Reading a Nanobody Interface Through Its Mutations: The Case of TPD1 Protein Homolog 1-like

The target is TPD1 protein homolog 1-like, a plant protein from the Pentapetalae; the sequence shown may be one domain of it. Its namesake, TPD1 of Arabidopsis, is a small secreted protein that helps set cell fate in the developing anther. The binder is a nanobody, a single antibody domain that reaches its target mainly through three loops, CDR1, CDR2 and CDR3. Every structure and every binding outcome described here is computed; nothing has been measured in the laboratory.

Target sequence: MNRIGGECSKDDVAIYQGPTEPLPDGVPTYTVQILNVCASDCSISDIHVSCGWFSSARLVNPSVFRRIYYDDCLVNDGNALGPGDGISFQYANSFPYPLSVSAVSC

Starting nanobody: QVQLVESGGGLVQPGGSLRLSCVASGFIDGSYGINWFRQAPGKEREFVAGVAPIFGITYYADSVKGRFTVSRDDAKNTVYLQMNSLKPEDTGVYYCKRTNLNGLDALWGQGTQVTVSS

Residues are numbered sequentially along each chain as shown, not by an antibody numbering scheme. The site on the target is built largely from strands. One part runs through Y16, Q17 and G18, another through T31, Q33, L35 and N36, and a third through G84, D85, G86, I87 and S88. Loop residues P83, V37, C38, A39 and D41 lie at the site too. It is a mixed surface, with an aromatic ring, some aliphatic side chains, polar groups, exposed backbone and the negative charges of D41 and D85.

In the starting model, the nanobody's CDR2 lies over the target's Y16 to G18 and T31 to Q33, while CDR1 and CDR3 meet the stretch from G84 to S88. This starting nanobody is the first baseline. Each design below is made from the current baseline and compared with it, and its mutations are kept only if predicted binding improves.

The first design carries F55A. F55 sits in the nanobody's CDR2, where its ring lies against the target's Y16, Q17, G18 and Q33, a broad contact for one side chain. Predicted binding is strongly reduced, and the baseline stays as it was. The variant's modelled placement is too uncertain for new contacts to be read from it. A likely reason is size: alanine is far too small to cover the surface that phenylalanine covers.

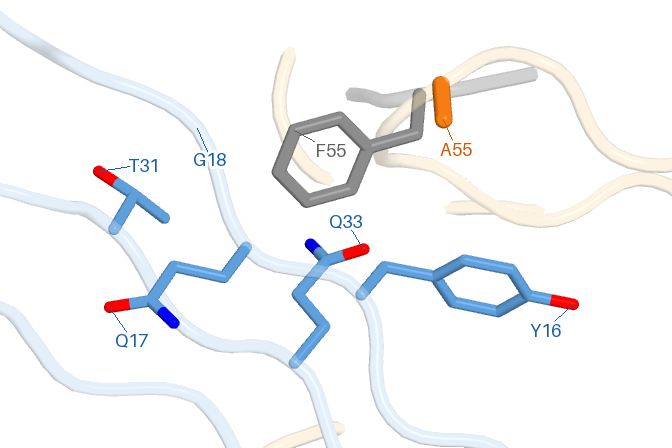
F55A laid onto the earlier design's pose, near target residues Y16, Q17, G18, T31 and Q33, with the old side chain in gray, the new one in orange and the target in blue. These views use one predicted model apiece and draw its polar contacts as dashes; the text goes by what most predictions agree on, which may be fewer bonds.

The next design changes a neighbor in CDR2, with P53R. P53 touches the target's Q33, and its backbone hydrogen-bonds to the same residue. Computed binding goes down, so P53 is retained. Again the model does not settle on a trustworthy arrangement. Arginine is long and charged where proline is compact and uncharged, and that change in bulk and charge may suit this spot poorly.

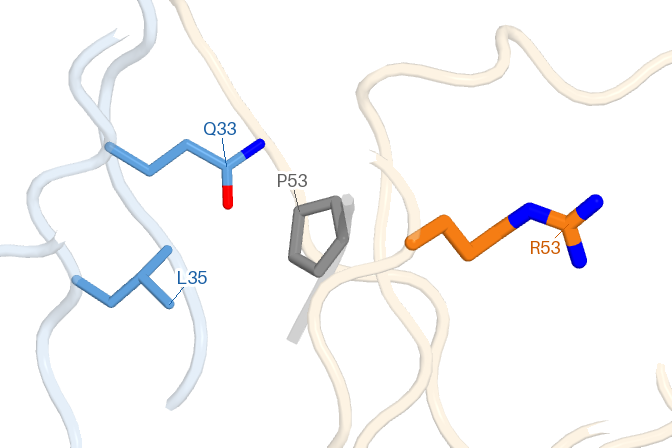
P53R in CDR2, with target residues Q33 and L35.

Two mutations come together in the following design, I54E in CDR2 and N100L in CDR3. The nanobody's I54 lies against the target's T31 and Q33. N100 touches D85, and its backbone hydrogen-bonds with D85 and G86. The pair is predicted to destabilize the complex, and neither mutation is kept. No reliable contacts can be assigned to the new side chains. One mutation puts a negative charge in place of an aliphatic group and the other removes a polar group, but the design cannot show which of them matters more.

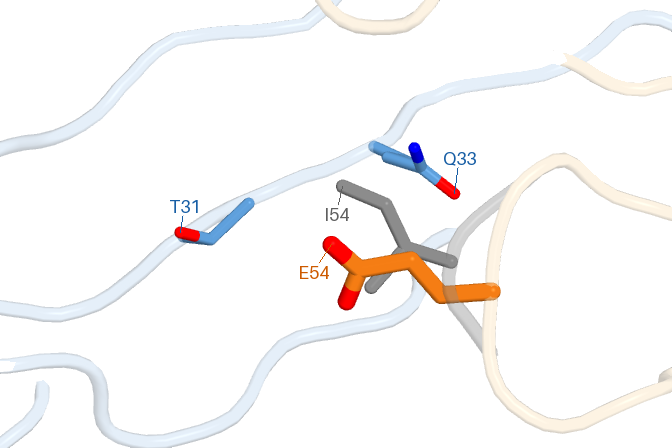
I54E laid onto the earlier design's pose, with target residues T31 and Q33.

Attention moves to CDR1 with N35D. The side chain of N35 hydrogen-bonds to the backbone of the target's G84 and also rests against that glycine. Predicted binding is reduced by a large margin, and the baseline is unchanged. The modelled interface is too uncertain to say what D35 touches. Aspartate is close to asparagine in size but normally carries a negative charge, which may be unwelcome so near the target's own acid, D85.

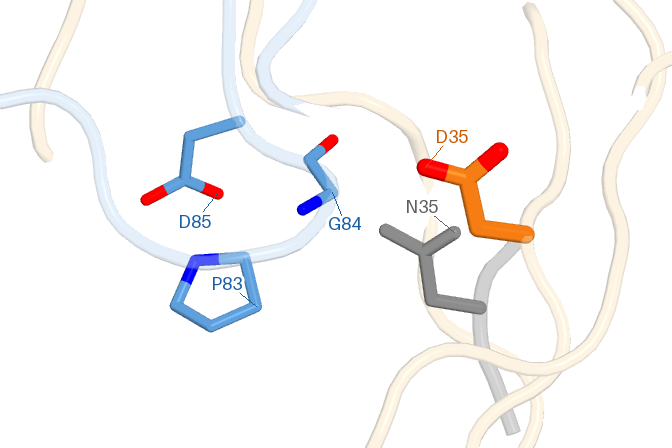
N35D in CDR1, with target residues P83, G84 and D85.

The design after that pairs F55Y with K97N. F55 is the CDR2 aromatic already described, lying across the target's Y16, Q17, G18 and Q33. K97, in CDR3, forms a salt bridge with the target's D85. Computed binding goes down sharply, and both original residues stay. The model offers no dependable view of either replacement. Asparagine has no charge with which to keep the salt bridge, which may contribute, but F55Y changes at the same time and the two effects cannot be separated.

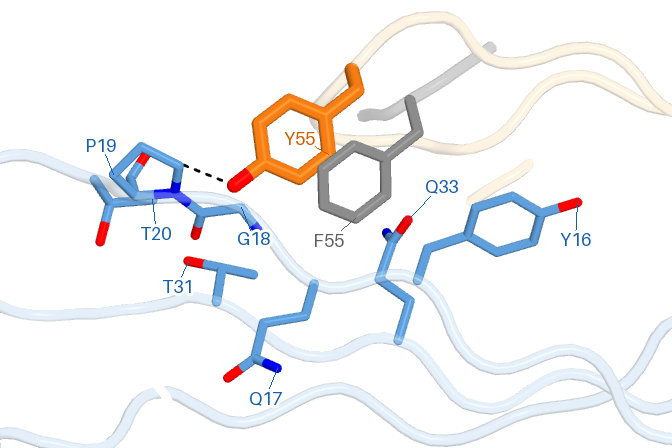
F55Y in CDR2, with target residues Y16, Q17, G18, P19, T20, T31 and Q33.

F55D returns to the same CDR2 position on its own. The residue being replaced is still the phenylalanine that spans the target's Y16, Q17, G18 and Q33. The mutation is predicted to destabilize the complex strongly, and F55 remains in the baseline. Contacts for D55 cannot be read with any confidence. Aspartate is smaller, charged and without a ring, so it probably cannot replace the broad aromatic contact.

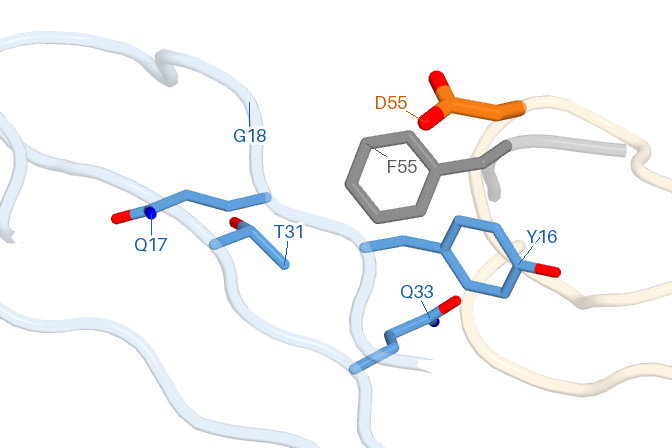
F55D laid onto the earlier design's pose, with target residues Y16, Q17, G18, T31 and Q33.

A gentler pair follows: I54V in CDR2 and T99I in CDR3. I54 lies against the target's T31 and Q33, whereas T99 makes only marginal contact with G84 and D85. Predicted binding is reduced, and the baseline carries on without either mutation. The variant's pose is not well determined. Both changes are modest in size, and the contacts do not explain the result or show which mutation is responsible.

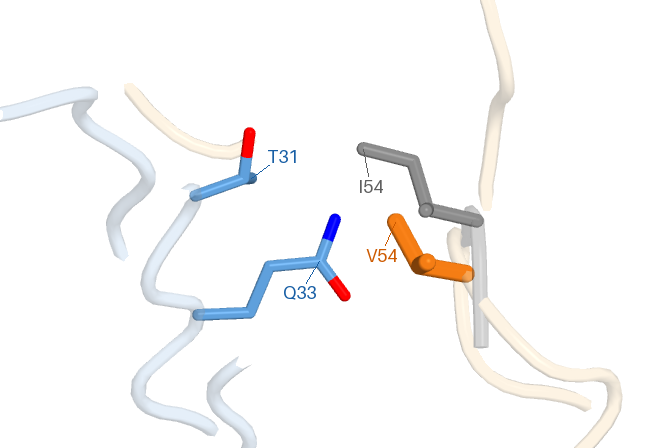
I54V laid onto the earlier design's pose, with target residues T31 and Q33.

N102R tests another CDR3 position. N102 rests against the target's V64 and I87, its backbone hydrogen-bonds with that of G86, and its side chain hydrogen-bonds to the backbone of S88. With arginine there, computed binding falls by a large margin, and N102 is kept. The model cannot place the new side chain reliably. Arginine is much larger and positively charged, so it may fit badly where asparagine sits beside the aliphatic V64 and I87.

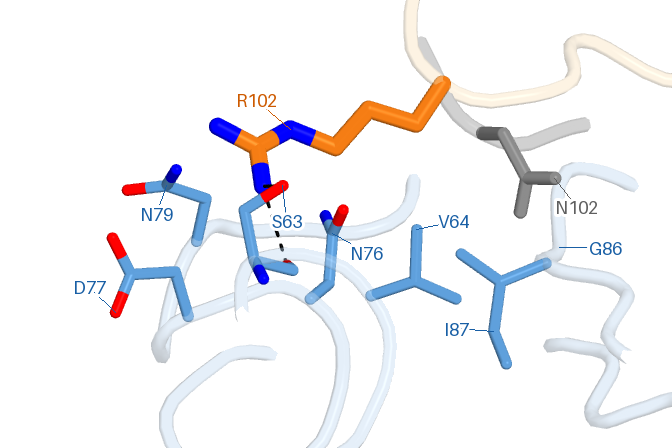
N102R in CDR3, with target residues S63, V64, N76, D77, N79, G86 and I87.

The next design joins N35H in CDR1 to L101Y in CDR3. N35 supplies the side-chain hydrogen bond to the backbone of the target's G84, and L101 lies against G86 and I87. Together the mutations are predicted to weaken binding, so neither is carried forward. No firm contacts emerge for H35 or Y101. Both new side chains are bulkier and contain rings, which may be hard to accommodate, though the pair leaves their separate effects unknown.

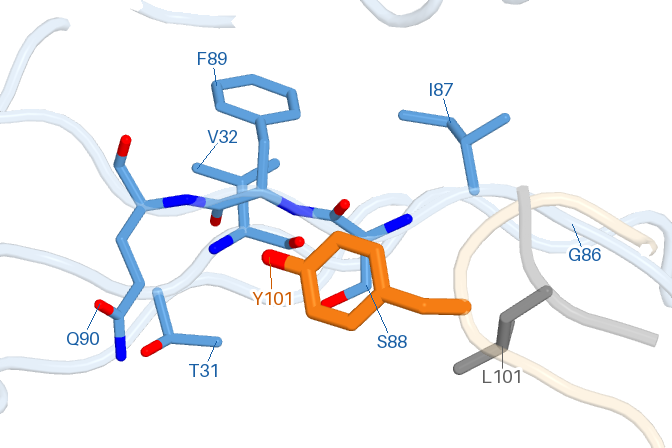
L101Y laid onto the earlier design's pose, with target residues T31, V32, G86, I87, S88, F89 and Q90.

P53S brings a small side chain to the CDR2 position where proline touches the target's Q33 and hydrogen-bonds to it through its backbone. Predicted binding is reduced, and the baseline keeps P53. Here the contacts can be read: S53 only grazes Q33, and the backbone hydrogen bond is gone. Elsewhere the nanobody's F47 gains a backbone hydrogen bond with the target's A39, Y59 reaches L35, and L101 reaches S88. These gains do not make up for the change in the prediction, perhaps because the small, polar serine gives less contact at Q33.

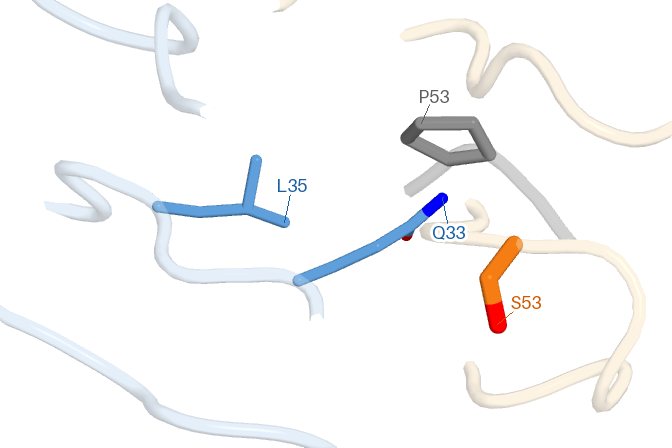
P53S in CDR2, with target residues Q33 and L35.

I54T places a smaller, partly polar side chain where I54 lies against the target's T31 and Q33. The mutation is predicted to destabilize the complex, and isoleucine stays. T54 still touches T31 and forms a hydrogen bond to Q33, while the nanobody's Y59 gains contact with L35. The backbone hydrogen bond from P53 to Q33, however, is lost. The new polar contact evidently does not offset the other changes; the loss of aliphatic bulk may be part of the reason.

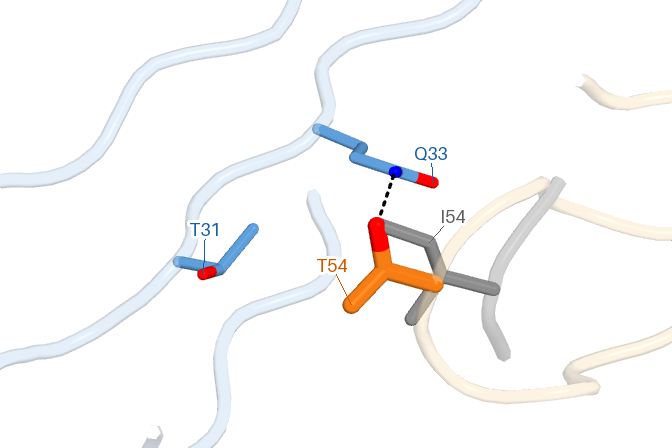
I54T in CDR2, with target residues T31 and Q33.

I54N makes the same position fully polar, again replacing the isoleucine that meets the target's T31 and Q33. Computed binding drops strongly, and the baseline is retained. N54 has no contacts that the model supports with confidence. Asparagine lacks isoleucine's aliphatic surface, a plausible cause of the loss.

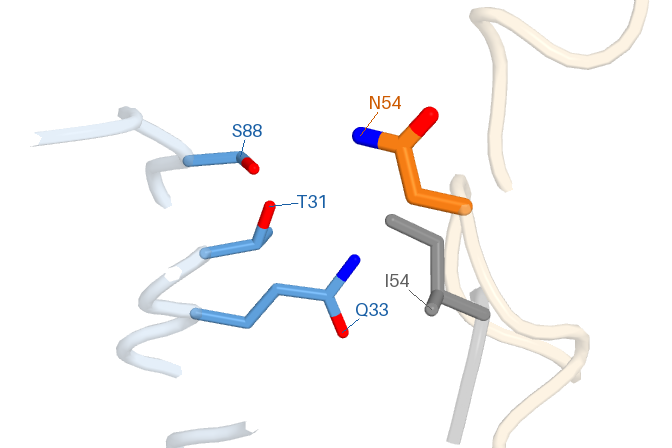
I54N in CDR2, with target residues T31, Q33 and S88.

The design that comes next combines I57V in CDR2 with A106I in CDR3. I57 touches the target's Y16, while A106 has no steady contact with the target. Predicted binding is improved, and both mutations enter the baseline. V57 still touches Y16, and I106, like the alanine before it, makes no steady contact. The contacts therefore do not explain the gain, and the credit cannot be assigned to either mutation.

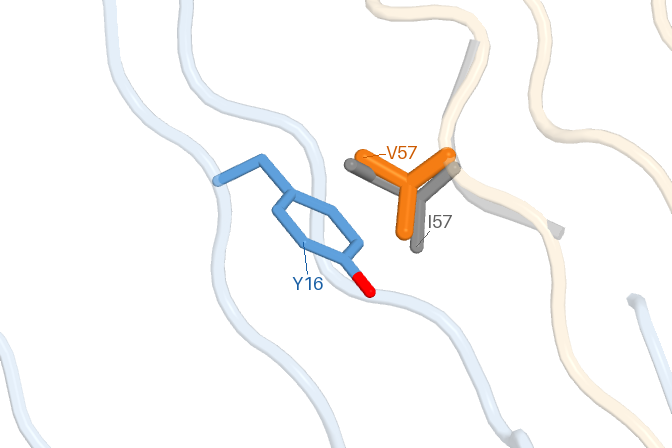
I57V in CDR2, with target residue Y16.

G33L is made on this updated baseline. G33 lies in CDR1 and has no steady contact with the target. The mutation is predicted to stabilize the complex by a large margin, and L33 joins V57 and I106 in the baseline. L33 now lies against the target's D85. The nanobody's F47 gains contact with G84, and both A52 and V57 reach L35. In exchange, N100 loses its contact with D85 and its backbone hydrogen bond with G86, and N102 loses its own backbone hydrogen bond with G86. A likely reason for the gain is that leucine supplies a side chain where glycine has none.

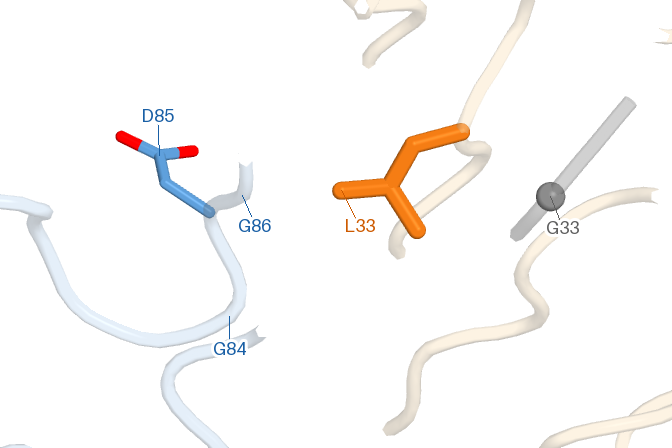
G33L in CDR1, with target residues G84, D85 and G86.

Two neighboring CDR2 residues change next, in I54L and F55L. In the current baseline, I54 makes only slight contact with the target's T31 and Q33, while F55 covers Y16, Q17, G18, T31 and Q33. Computed binding goes down by a large margin, and neither leucine is kept. The pose shifts: L54 touches T31, but L55 touches only Y16. Y59 gains contact with L35, while A52 loses its contact there, and the backbone hydrogen bonds from F47 to D41 and from P53 to Q33 disappear. Leucine's smaller, non-aromatic side chain may be a poor substitute for phenylalanine, though the paired change leaves the cause uncertain.

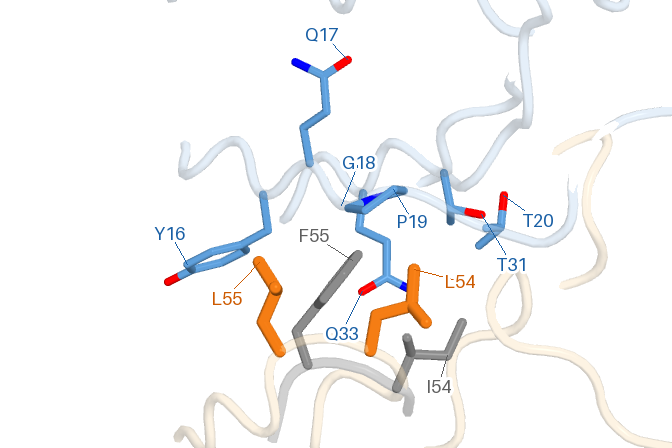
F55L and I54L in CDR2, with target residues Y16, Q17, G18, P19, T20, T31 and Q33.

Another design pairs F55L with G30D in CDR1. F55 has the same broad contact with the target's Y16, Q17, G18, T31 and Q33, and G30 has no steady contact. Predicted binding is again strongly reduced, and the baseline stands. L55 keeps Q17, G18, T31 and Q33 but loses Y16, while D30 makes no steady contact. F47 touches V37 and exchanges its backbone hydrogen bond to D41 for one with A39. Y59 gains L35, which A52 and V57 both lose. The lost contact between F55 and the aromatic Y16 may matter, but G30D could also contribute.

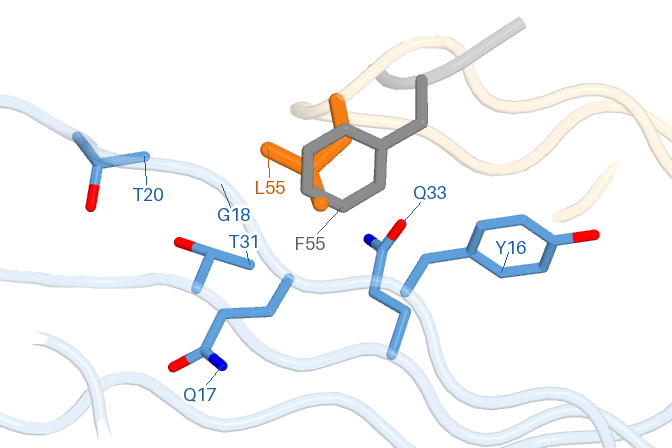
F55L in CDR2, with target residues Y16, Q17, G18, T20, T31 and Q33.

The best design is therefore the baseline carrying G33L, I57V and A106I, and its predicted binding is much improved over the starting nanobody.

Final nanobody: QVQLVESGGGLVQPGGSLRLSCVASGFIDGSYLINWFRQAPGKEREFVAGVAPIFGVTYYADSVKGRFTVSRDDAKNTVYLQMNSLKPEDTGVYYCKRTNLNGLDILWGQGTQVTVSS

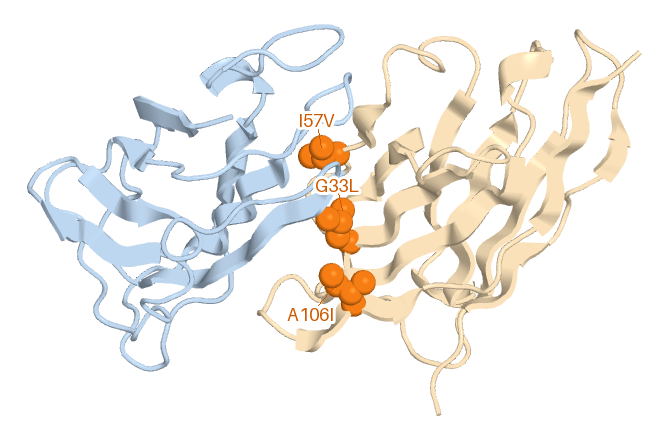
The whole final complex, with the target in pale blue, the binder in pale orange and the side chains that differ from the start as orange spheres.

What does this target want from a binder? The predictions favor a large, unsubstituted aromatic side chain at nanobody position 55, lying across the target's Y16, Q17, G18, T31 and Q33. Alanine and aspartate each fail there alone in the predictions, and tyrosine and leucine do so in combination with other mutations. Beside it, proline is favored at 53, where its backbone bonds to Q33; neither serine nor arginine is a good substitute. Isoleucine remains the best choice tried at 54, although its contact is slight in the final model. Threonine and asparagine lower predicted binding on their own, while the evidence against glutamate, valine and leucine comes from paired changes.

Along the target's G84 to S88, the predictions favor asparagine at 35, whose side chain bonds to the backbone of G84, and leucine at 33, which rests against D85. Aspartate at 35 is best avoided. K97 offers a positive charge to D85, and L101 an aliphatic side chain to G86, I87 and S88; keeping both is sensible, though each was replaced only alongside another mutation. Arginine at 102 is also disfavored. Valine at 57 and isoleucine at 106 are supported only as a pair. The nanobody's F47 and Y59 also contribute contacts in the final model, but neither was mutated, so their side-chain preferences remain open.